Client: What is the target, and where does the binder sit?

Consultant: It is thioredoxin from Terrisporobacter sp., a small redox protein. The site spans two helices and neighbouring loops and strands, mixing exposed tyrosines with many charged side chains.

Client: Here is the target: MAKILNDSEFYRGIKDVDKLTVIDFFAVWCGPCKMLTPIFESLSKEMITEVTFGKIDIDRSFEIAEAYEIVSVPTMVMFRNGVEVDRIVGFVPKDQIKSKIKAHL

And the starting nanobody: QVQLVESGGGLVQPRGSLRLSCAASGFTGRILSMSWYRQAPGKEREMVSTIFILIGLTNYSDSVKGRFTISRDNAKNTVYLHMNSLKPEDTAVYYCNALGRYENPWGQGTQVTVSS

Predicted structure:
């Protein structure tokens, strides 16, 4: 299940973590983000053993969003060993998200 | 090229103090956090302290709380570990680690030895 992270949980979730991590940067006011939510939840259950999923509300974690240059929502950023390895900007279908994630496994 | 250079290690008596330094260079963007880890002989590397630069949060392992302080010099991209009330069990190689957007390098390590 994808959890909405505070700043401390975000840093802990990517630092010292060898498992691929995917973070959905979203905003409550964002329509495409709402459409992504059930897709992201589905992927989090399907890939639970290979990938950690989390969410960041850009209005609650503005400094983190700025540091990763989140200029539109939704944006999914993928992390491995603490660093960004890929991202998906905007809404895309589930199969495209899954393929991009699998490329980093 | 991304580099972390530690300095300030050495031999010190119990209850003594040391200040370790870690200078960062070559990062492609903002440094998000900087950390100190340590590894004693025969043990796994463990986190000592972290400073989360963007939010100003500091974190410490239970074994060093109240004795060690992490701080940062923004102008120099340098972090310090101020170690007070040192004990023989603090003897270890201390490693600096920094997290950037695209880089997560480690320093070479600096030896701290607390004599008995």
């Amino acid at each position: 299940m994808a959890k909405i992270l505070n700043d401390s949980e975000f840093y802990r979730g990517i630092k010292d973590v060898d498992k691929l991590t995917v973070i959905d940067f979203f905003a409550v006011w964002c329509g495409p983000c709402k459409m992504l939510t059930p897709i992201f939840e589905s992927l989090s259950k399907e890939m639970i053993t290979e990938v950690t999923f989390g969410k960041i509300d850009i209005d609650r974690s503005f400094e983190i969003a700025e540091a990763y240059e989140i200029v539109s929502v939704p944006t999914m950023v993928m992390f491995r060993n603490g660093v960004e390895v890929d991202r998906i900007v905007g809404f895309v279908p589930k199969d495209q998200i899954k393929s991009k994630i699998k490329a980093h496994l | 090229q991304v580099q972390l250079v530690e300095s300030g290690g050495g031999l010190v008596q119990p209850r003594g103090s040391l200040r370790l330094s870690c200078a960062a260079s070559g990062f492609t963007g903002r440094i998000l956090s900087m950390s100190w880890y340590r590894q004693a002989p025969g043990k796994e590397r463990e986190m000592v302290s972290t400073i989360f630069i963007l939010i100003g949060l500091t974190n410490y392992s239970d074994s060093v709380k109240g004795r060690f302080t992490i701080s940062r010099d923004n102008a120099k991209n340098t972090v310090y570990l101020h170690m007070n009330s040192l004990k023989p069990e603090d003897t270890a190689v201390y490693y600096c680690n920094a997290l950037g957007r695209y880089e997560n390098p480690w320093g070479q390590g600096t030896q701290v030895t607390v004599s008995s």

Consultant: Numbering runs sequentially along each chain, without an antibody scheme. Every structure and binding change here is computed by a model, not measured.

Client: Round one changes the nanobody's phenylalanine 52 to isoleucine, isoleucine 55 to tyrosine, tyrosine 102 to asparagine and glutamate 103 to tyrosine. What happens?

Consultant: It badly underperforms the start in silico. Originally, CDR2's Phe52 and Ile55 rest on target Tyr11, while CDR3's Tyr102 lies against target Glu84 and Glu103 grazes target Val83. The variant cannot be placed reliably, and no single mutation can be blamed.

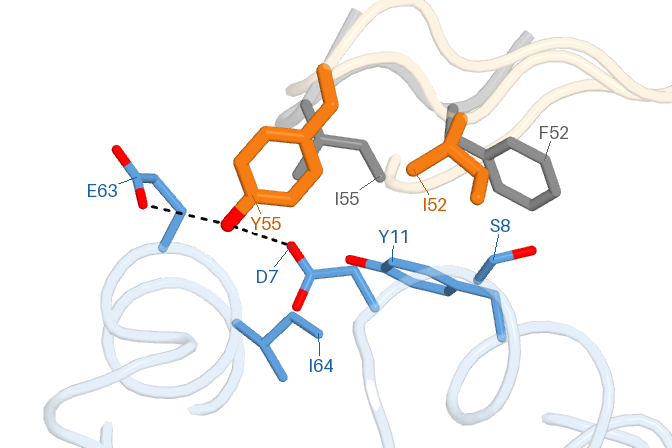
Isoleucine 55 to tyrosine and phenylalanine 52 to isoleucine near target Asp7 and Tyr11, with old side chains gray, new ones orange and target residues blue. These views use one predicted model apiece and draw its polar contacts as dashes; the text counts only contacts that most of the models share.

Client: And tyrosine 102 to histidine alone?

Consultant: The calculation strongly disfavors it, finding no dependable pose. A smaller, more polar ring may cover target Glu84 less well.

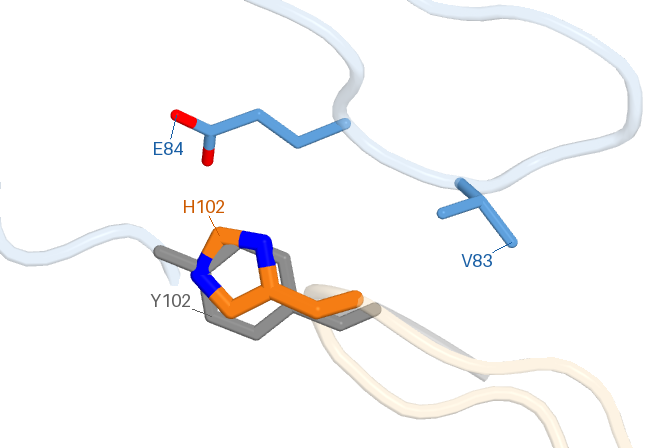
Tyrosine 102 to histidine, by target Val83 and Glu84.

Client: What about glycine 29 to serine, isoleucine 31 to proline, phenylalanine 52 to tyrosine and tyrosine 102 to phenylalanine?

Consultant: Predicted binding is essentially unchanged, so the start stays. The two CDR1 positions make no lasting contact, and the exchanged rings still meet target Tyr11 and Glu84. Some packing appears elsewhere, but binder Ser35 loses its hydrogen bond to target Lys15.

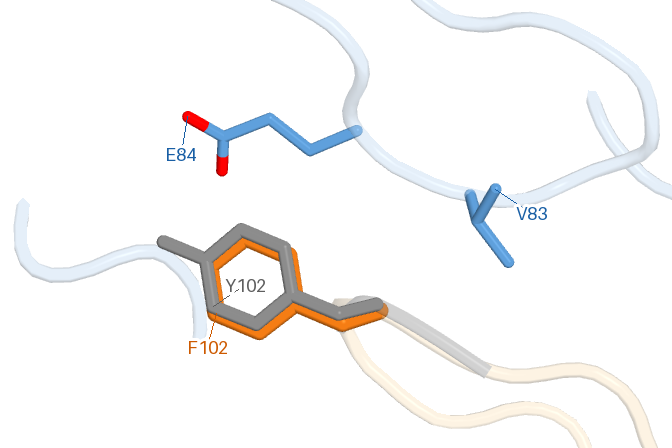
Tyrosine 102 to phenylalanine, by target Val83 and Glu84.

Client: Leucine 32 to phenylalanine with leucine 99 to phenylalanine?

Consultant: That is predicted to destabilize the complex severely. CDR1's Leu32 normally touches target Tyr68, and CDR3's Leu99 touches target Gly82. No clear pose emerges, perhaps because one or both rings are too bulky.

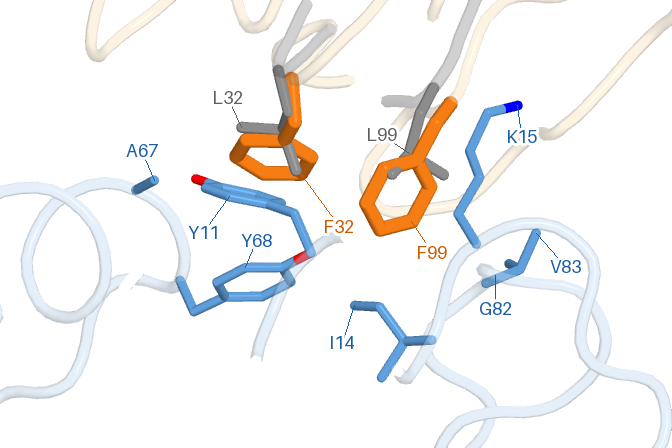
Leucine 32 to phenylalanine and leucine 99 to phenylalanine, near target Tyr68 and Gly82.

Client: Glycine 29 to histidine with phenylalanine 52 to tyrosine?

Consultant: This outperforms the start in silico and becomes the best design so far. Binder His29 brushes target Glu69, where glycine made no steady contact, and Tyr52 keeps a ring on target Tyr11. Such small differences hardly explain the gain.

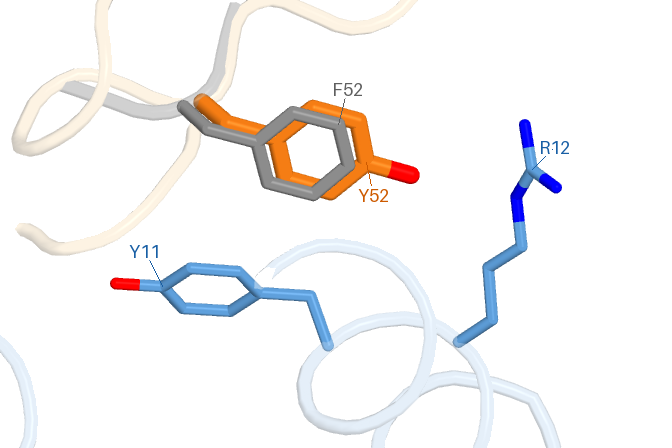
Phenylalanine 52 to tyrosine, by target Tyr11 and Arg12.

Client: On that design, arginine 101 to asparagine and tyrosine 102 to phenylalanine?

Consultant: Binding is predicted to diminish sharply, and the pose becomes uncertain. CDR3's Arg101 forms salt bridges with target Glu69 and Glu84, which a short, neutral asparagine cannot. Since Phe102 was tolerated earlier, losing arginine is the likelier cause.

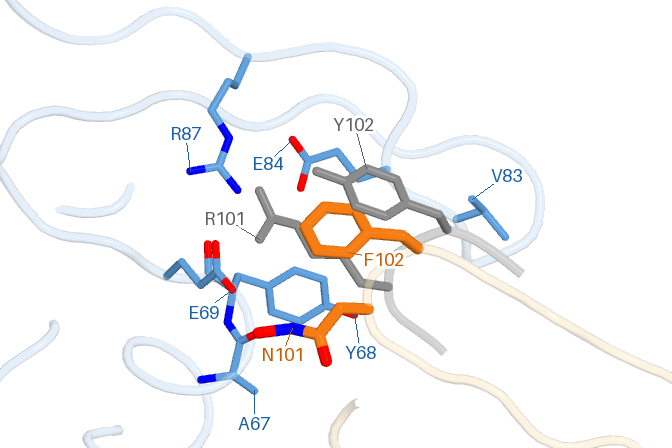
Arginine 101 to asparagine and tyrosine 102 to phenylalanine, near target Glu69 and Glu84.

Client: Serine 35 to glycine and leucine 99 to glutamate?

Consultant: The pair is heavily disfavored by the calculation, with no trustworthy placement. Glycine removes a CDR1 hydroxyl near target Lys15, while glutamate puts charge where leucine met target Gly82. Either could hurt.

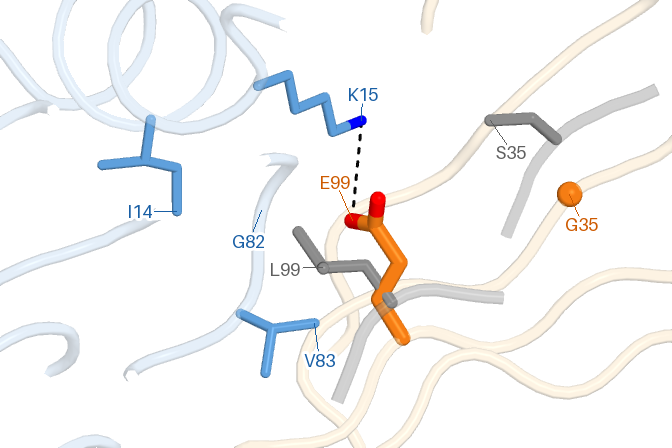
Serine 35 to glycine and leucine 99 to glutamate, near target Lys15 and Gly82.

Client: Serine 33 to isoleucine?

Consultant: It is predicted to boost binding and is carried forward. This CDR1 serine had no steady partner, whereas isoleucine nestles against target Tyr11 and Lys15. It probably fills a hydrophobic gap beside the ring and lysine's carbon chain.

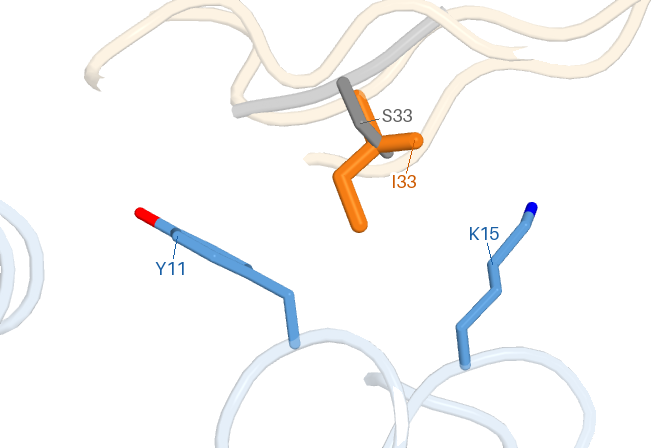
Serine 33 to isoleucine, by target Tyr11 and Lys15.

Client: Leucine 32 to valine, isoleucine 33 to leucine, leucine 99 to threonine and arginine 101 to lysine?

Consultant: Together they underperform by a wide margin in silico, leaving the pose unresolved. They alter packing on target Tyr11, Tyr68 and Gly82 at once. Lysine keeps the charge but may bridge two glutamates less well than arginine's broad tip.

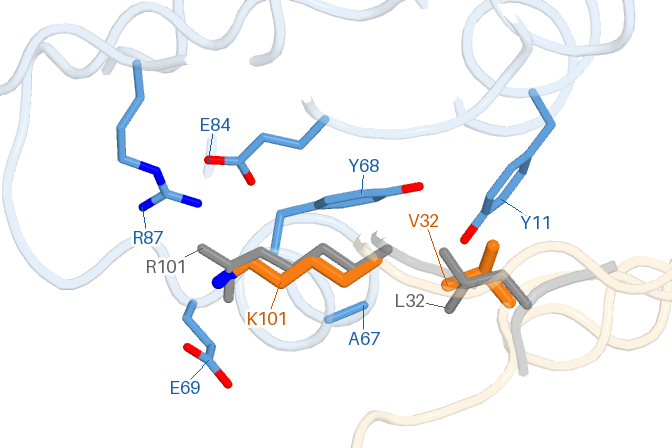
Arginine 101 to lysine and leucine 32 to valine, near target Tyr68, Glu69 and Glu84.

Client: Isoleucine 33 to glutamate and tyrosine 102 to asparagine?

Consultant: The complex is predicted to be greatly destabilized, with no convincing arrangement. Glutamate might pair with target Lys15, but it replaces a greasy contact with target Tyr11, and asparagine removes the ring on target Glu84.

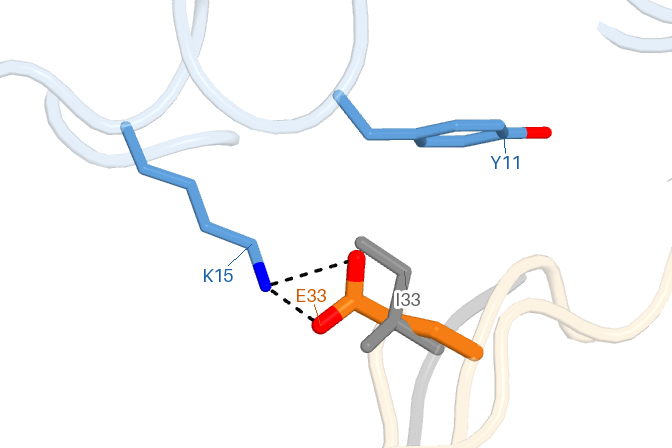
Isoleucine 33 to glutamate, by target Tyr11 and Lys15.

Client: Glycine 100 to serine?

Consultant: The calculation is indifferent, so it is not adopted. Either CDR3 residue only skims target Gly82 and Val83, although binder Arg30 regains a salt bridge to target Glu66 that it had at the start.

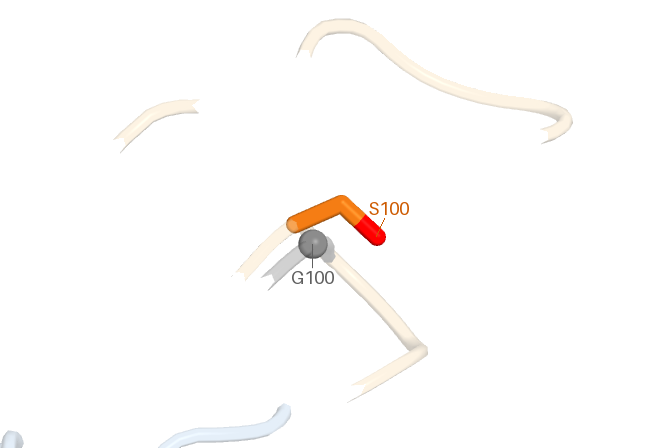
Glycine 100 to serine, with no target residue close enough to draw.

Client: Leucine 57 to phenylalanine and asparagine 97 to aspartate?

Consultant: These are predicted to diminish binding steeply, and no firm pose results. CDR2's Leu57 grazes target Ser8 and Arg12, and CDR3's Asn97 hydrogen-bonds to target Lys15. Aspartate looks complementary to lysine, so the contacts offer no clear explanation.

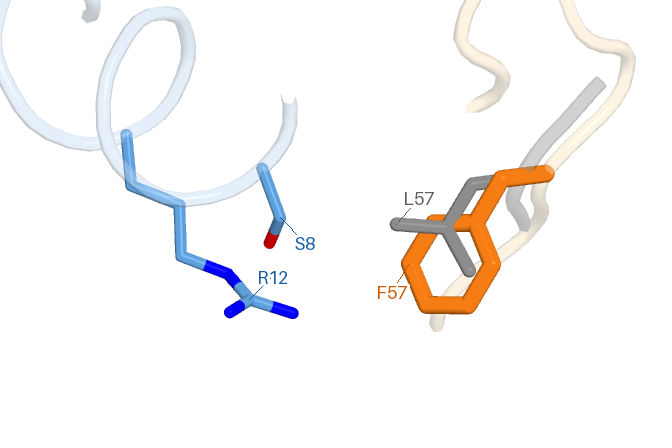
Leucine 57 to phenylalanine, overlaid on the earlier pose near target Ser8 and Arg12.

Client: Leucine 57 to serine, leucine 99 to isoleucine, glycine 100 to serine and tyrosine 102 to phenylalanine?

Consultant: The calculation favors this set, making it the best design so far. Binder Ser57 makes no steady contact, and the three CDR3 positions keep their partners. Elsewhere, Arg30 pairs with target Glu66, Leu32 reaches target Ala67, and Ser35 replaces Asn97 in bonding to target Lys15. The gain may reflect subtle reseating and belongs to the group.

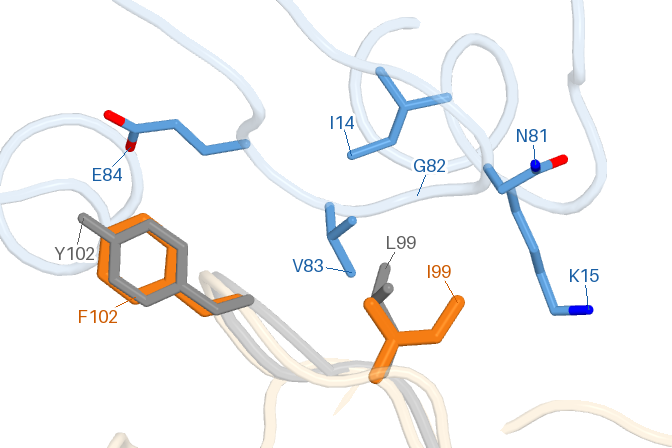
Leucine 99 to isoleucine and tyrosine 102 to phenylalanine, near target Gly82 and Glu84.

Client: Leucine 54 to tryptophan and arginine 101 to asparagine?

Consultant: That underperforms drastically in silico. CDR2's Trp54 presses on target Ala67, which leucine only brushed. Asn101 keeps the backbone hydrogen bond to target Glu84 and adds a bond to Ala67's backbone, but both salt bridges vanish and packing thins elsewhere. This again suggests the positive charge matters.

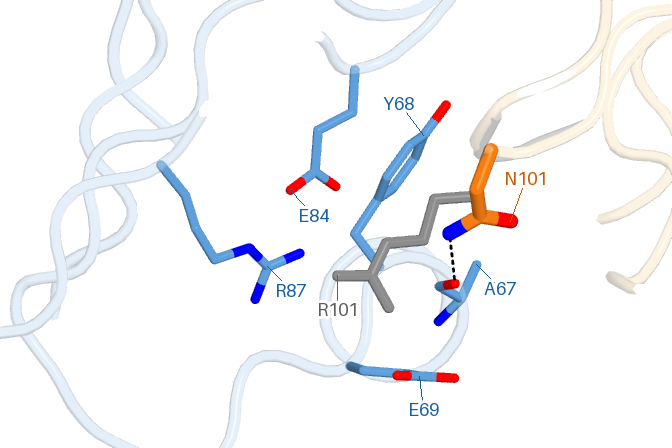
Arginine 101 to asparagine, near target Ala67, Glu69 and Glu84.

Client: Leucine 32 to phenylalanine, tyrosine 52 to glutamate, arginine 101 to glycine and phenylalanine 102 to glutamate?

Consultant: The calculation disfavors them strongly and cannot settle on a pose. They remove the bridging arginine and the rings on target Tyr11 and Glu84, and a glutamate at 102 could repel the latter.

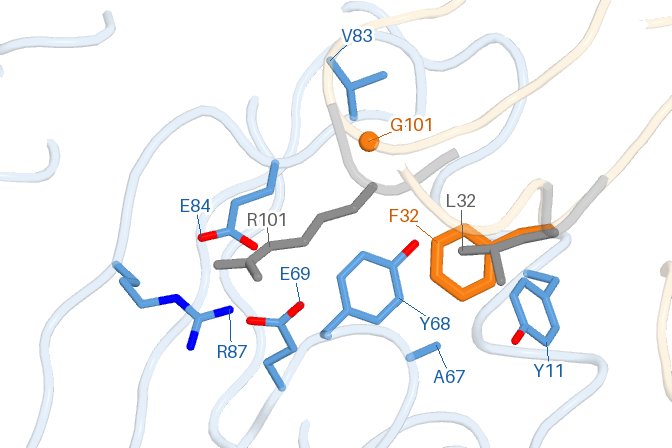
Arginine 101 to glycine and leucine 32 to phenylalanine, overlaid on the earlier pose near target Tyr68, Glu69 and Glu84.

Client: Leucine 32 to serine and tyrosine 52 to glutamate?

Consultant: They are predicted to destabilize the complex markedly. Ser32 trades packing on target Ala67 and Tyr68 for a hydrogen bond to Tyr68. Glu52 still touches target Tyr11 but loses Arg12 and Lys15, despite their opposite charge. Binder Ser35 and Tyr37 also lose hydrogen bonds. Nonpolar coverage seems more valuable here than added polarity.

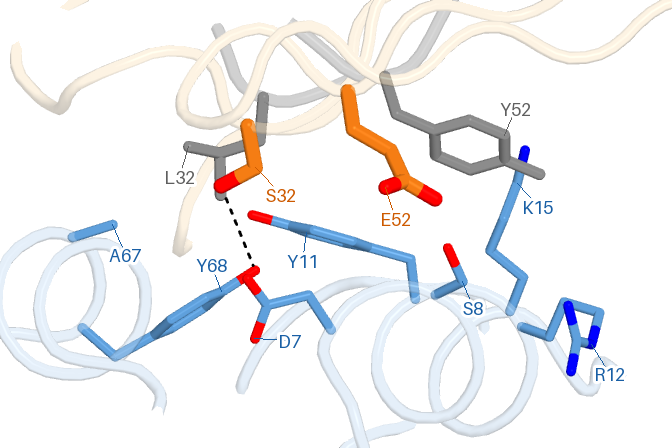
Tyrosine 52 to glutamate and leucine 32 to serine, near target Tyr11, Arg12, Lys15 and Tyr68.

Client: Leucine 54 to methionine and serine 100 to phenylalanine?

Consultant: The pair comes out level in silico and is not kept. Met54 packs more fully on target Tyr11 and Glu63, but binder Leu32 loses target Ala67. Even phenylalanine at 100 scarcely reaches the target.

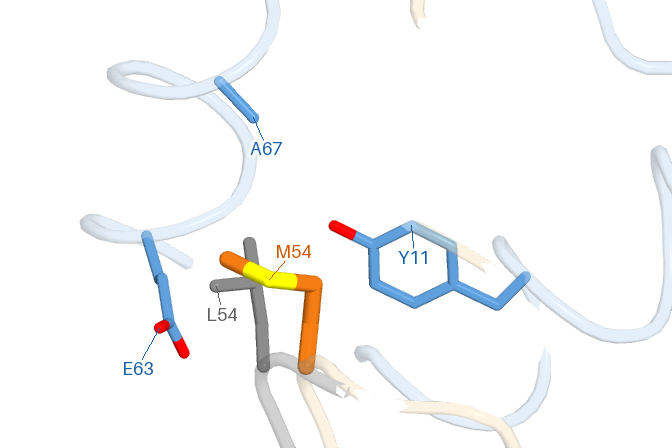
Leucine 54 to methionine, near target Tyr11, Glu63 and Ala67.

Client: Isoleucine 33 to leucine?

Consultant: This is predicted to diminish binding. Leucine still meets target Tyr11 and Lys15, but binder Leu32 loses target Ala67 and Tyr52 loses target Arg12. Isoleucine's branching near the backbone may position those neighbours better.

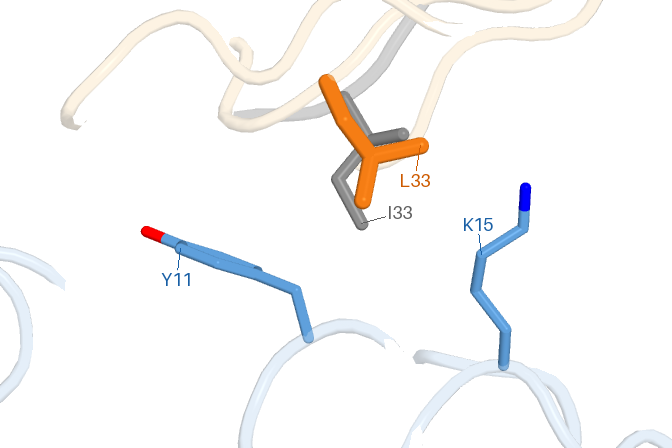
Isoleucine 33 to leucine, by target Tyr11 and Lys15.

Client: Which design is best overall?

Consultant: The one from round thirteen, carrying His29, Ile33, Tyr52, Ser57, Ile99, Ser100 and Phe102. It far outperforms the start in silico, with a confidently predicted interface.

Its sequence is: QVQLVESGGGLVQPRGSLRLSCAASGFTHRILIMSWYRQAPGKEREMVSTIYILIGSTNYSDSVKGRFTISRDNAKNTVYLHMNSLKPEDTAVYYCNAISRFENPWGQGTQVTVSS

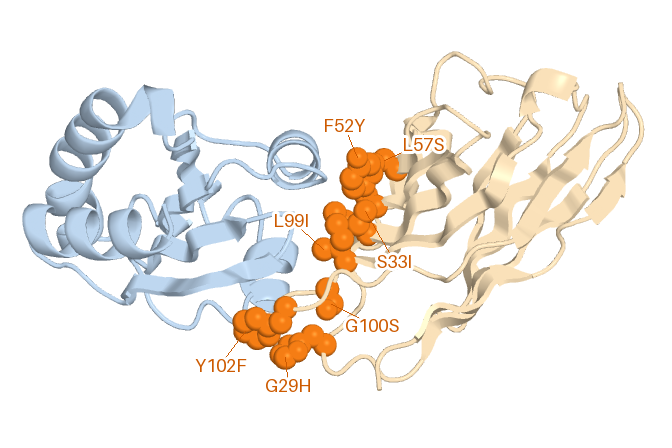
The final complex, with the target pale blue, the binder pale orange and changed side chains as orange spheres.

Client: So what does this target want?

Consultant: The predictions favor hydrophobic cover around target Tyr11 and Tyr68, from leucine at 32, isoleucine at 33 and 55, and a ring at 52. Target Lys15 takes hydrogen bonds from binder Ser35 and framework Tyr37. The acidic patch suits arginines, with 101 bridging target Glu69 and Glu84, and 30 meeting Glu66. Leucine or isoleucine fits at 99, and tyrosine or phenylalanine at 102, while 100 is permissive.

The predictions disfavor histidine at 102 and leucine at 33. On evidence from combined mutations only, they also argue against replacing Arg101, resizing Leu32, or putting glutamate at the packing positions, even beside a positive target residue.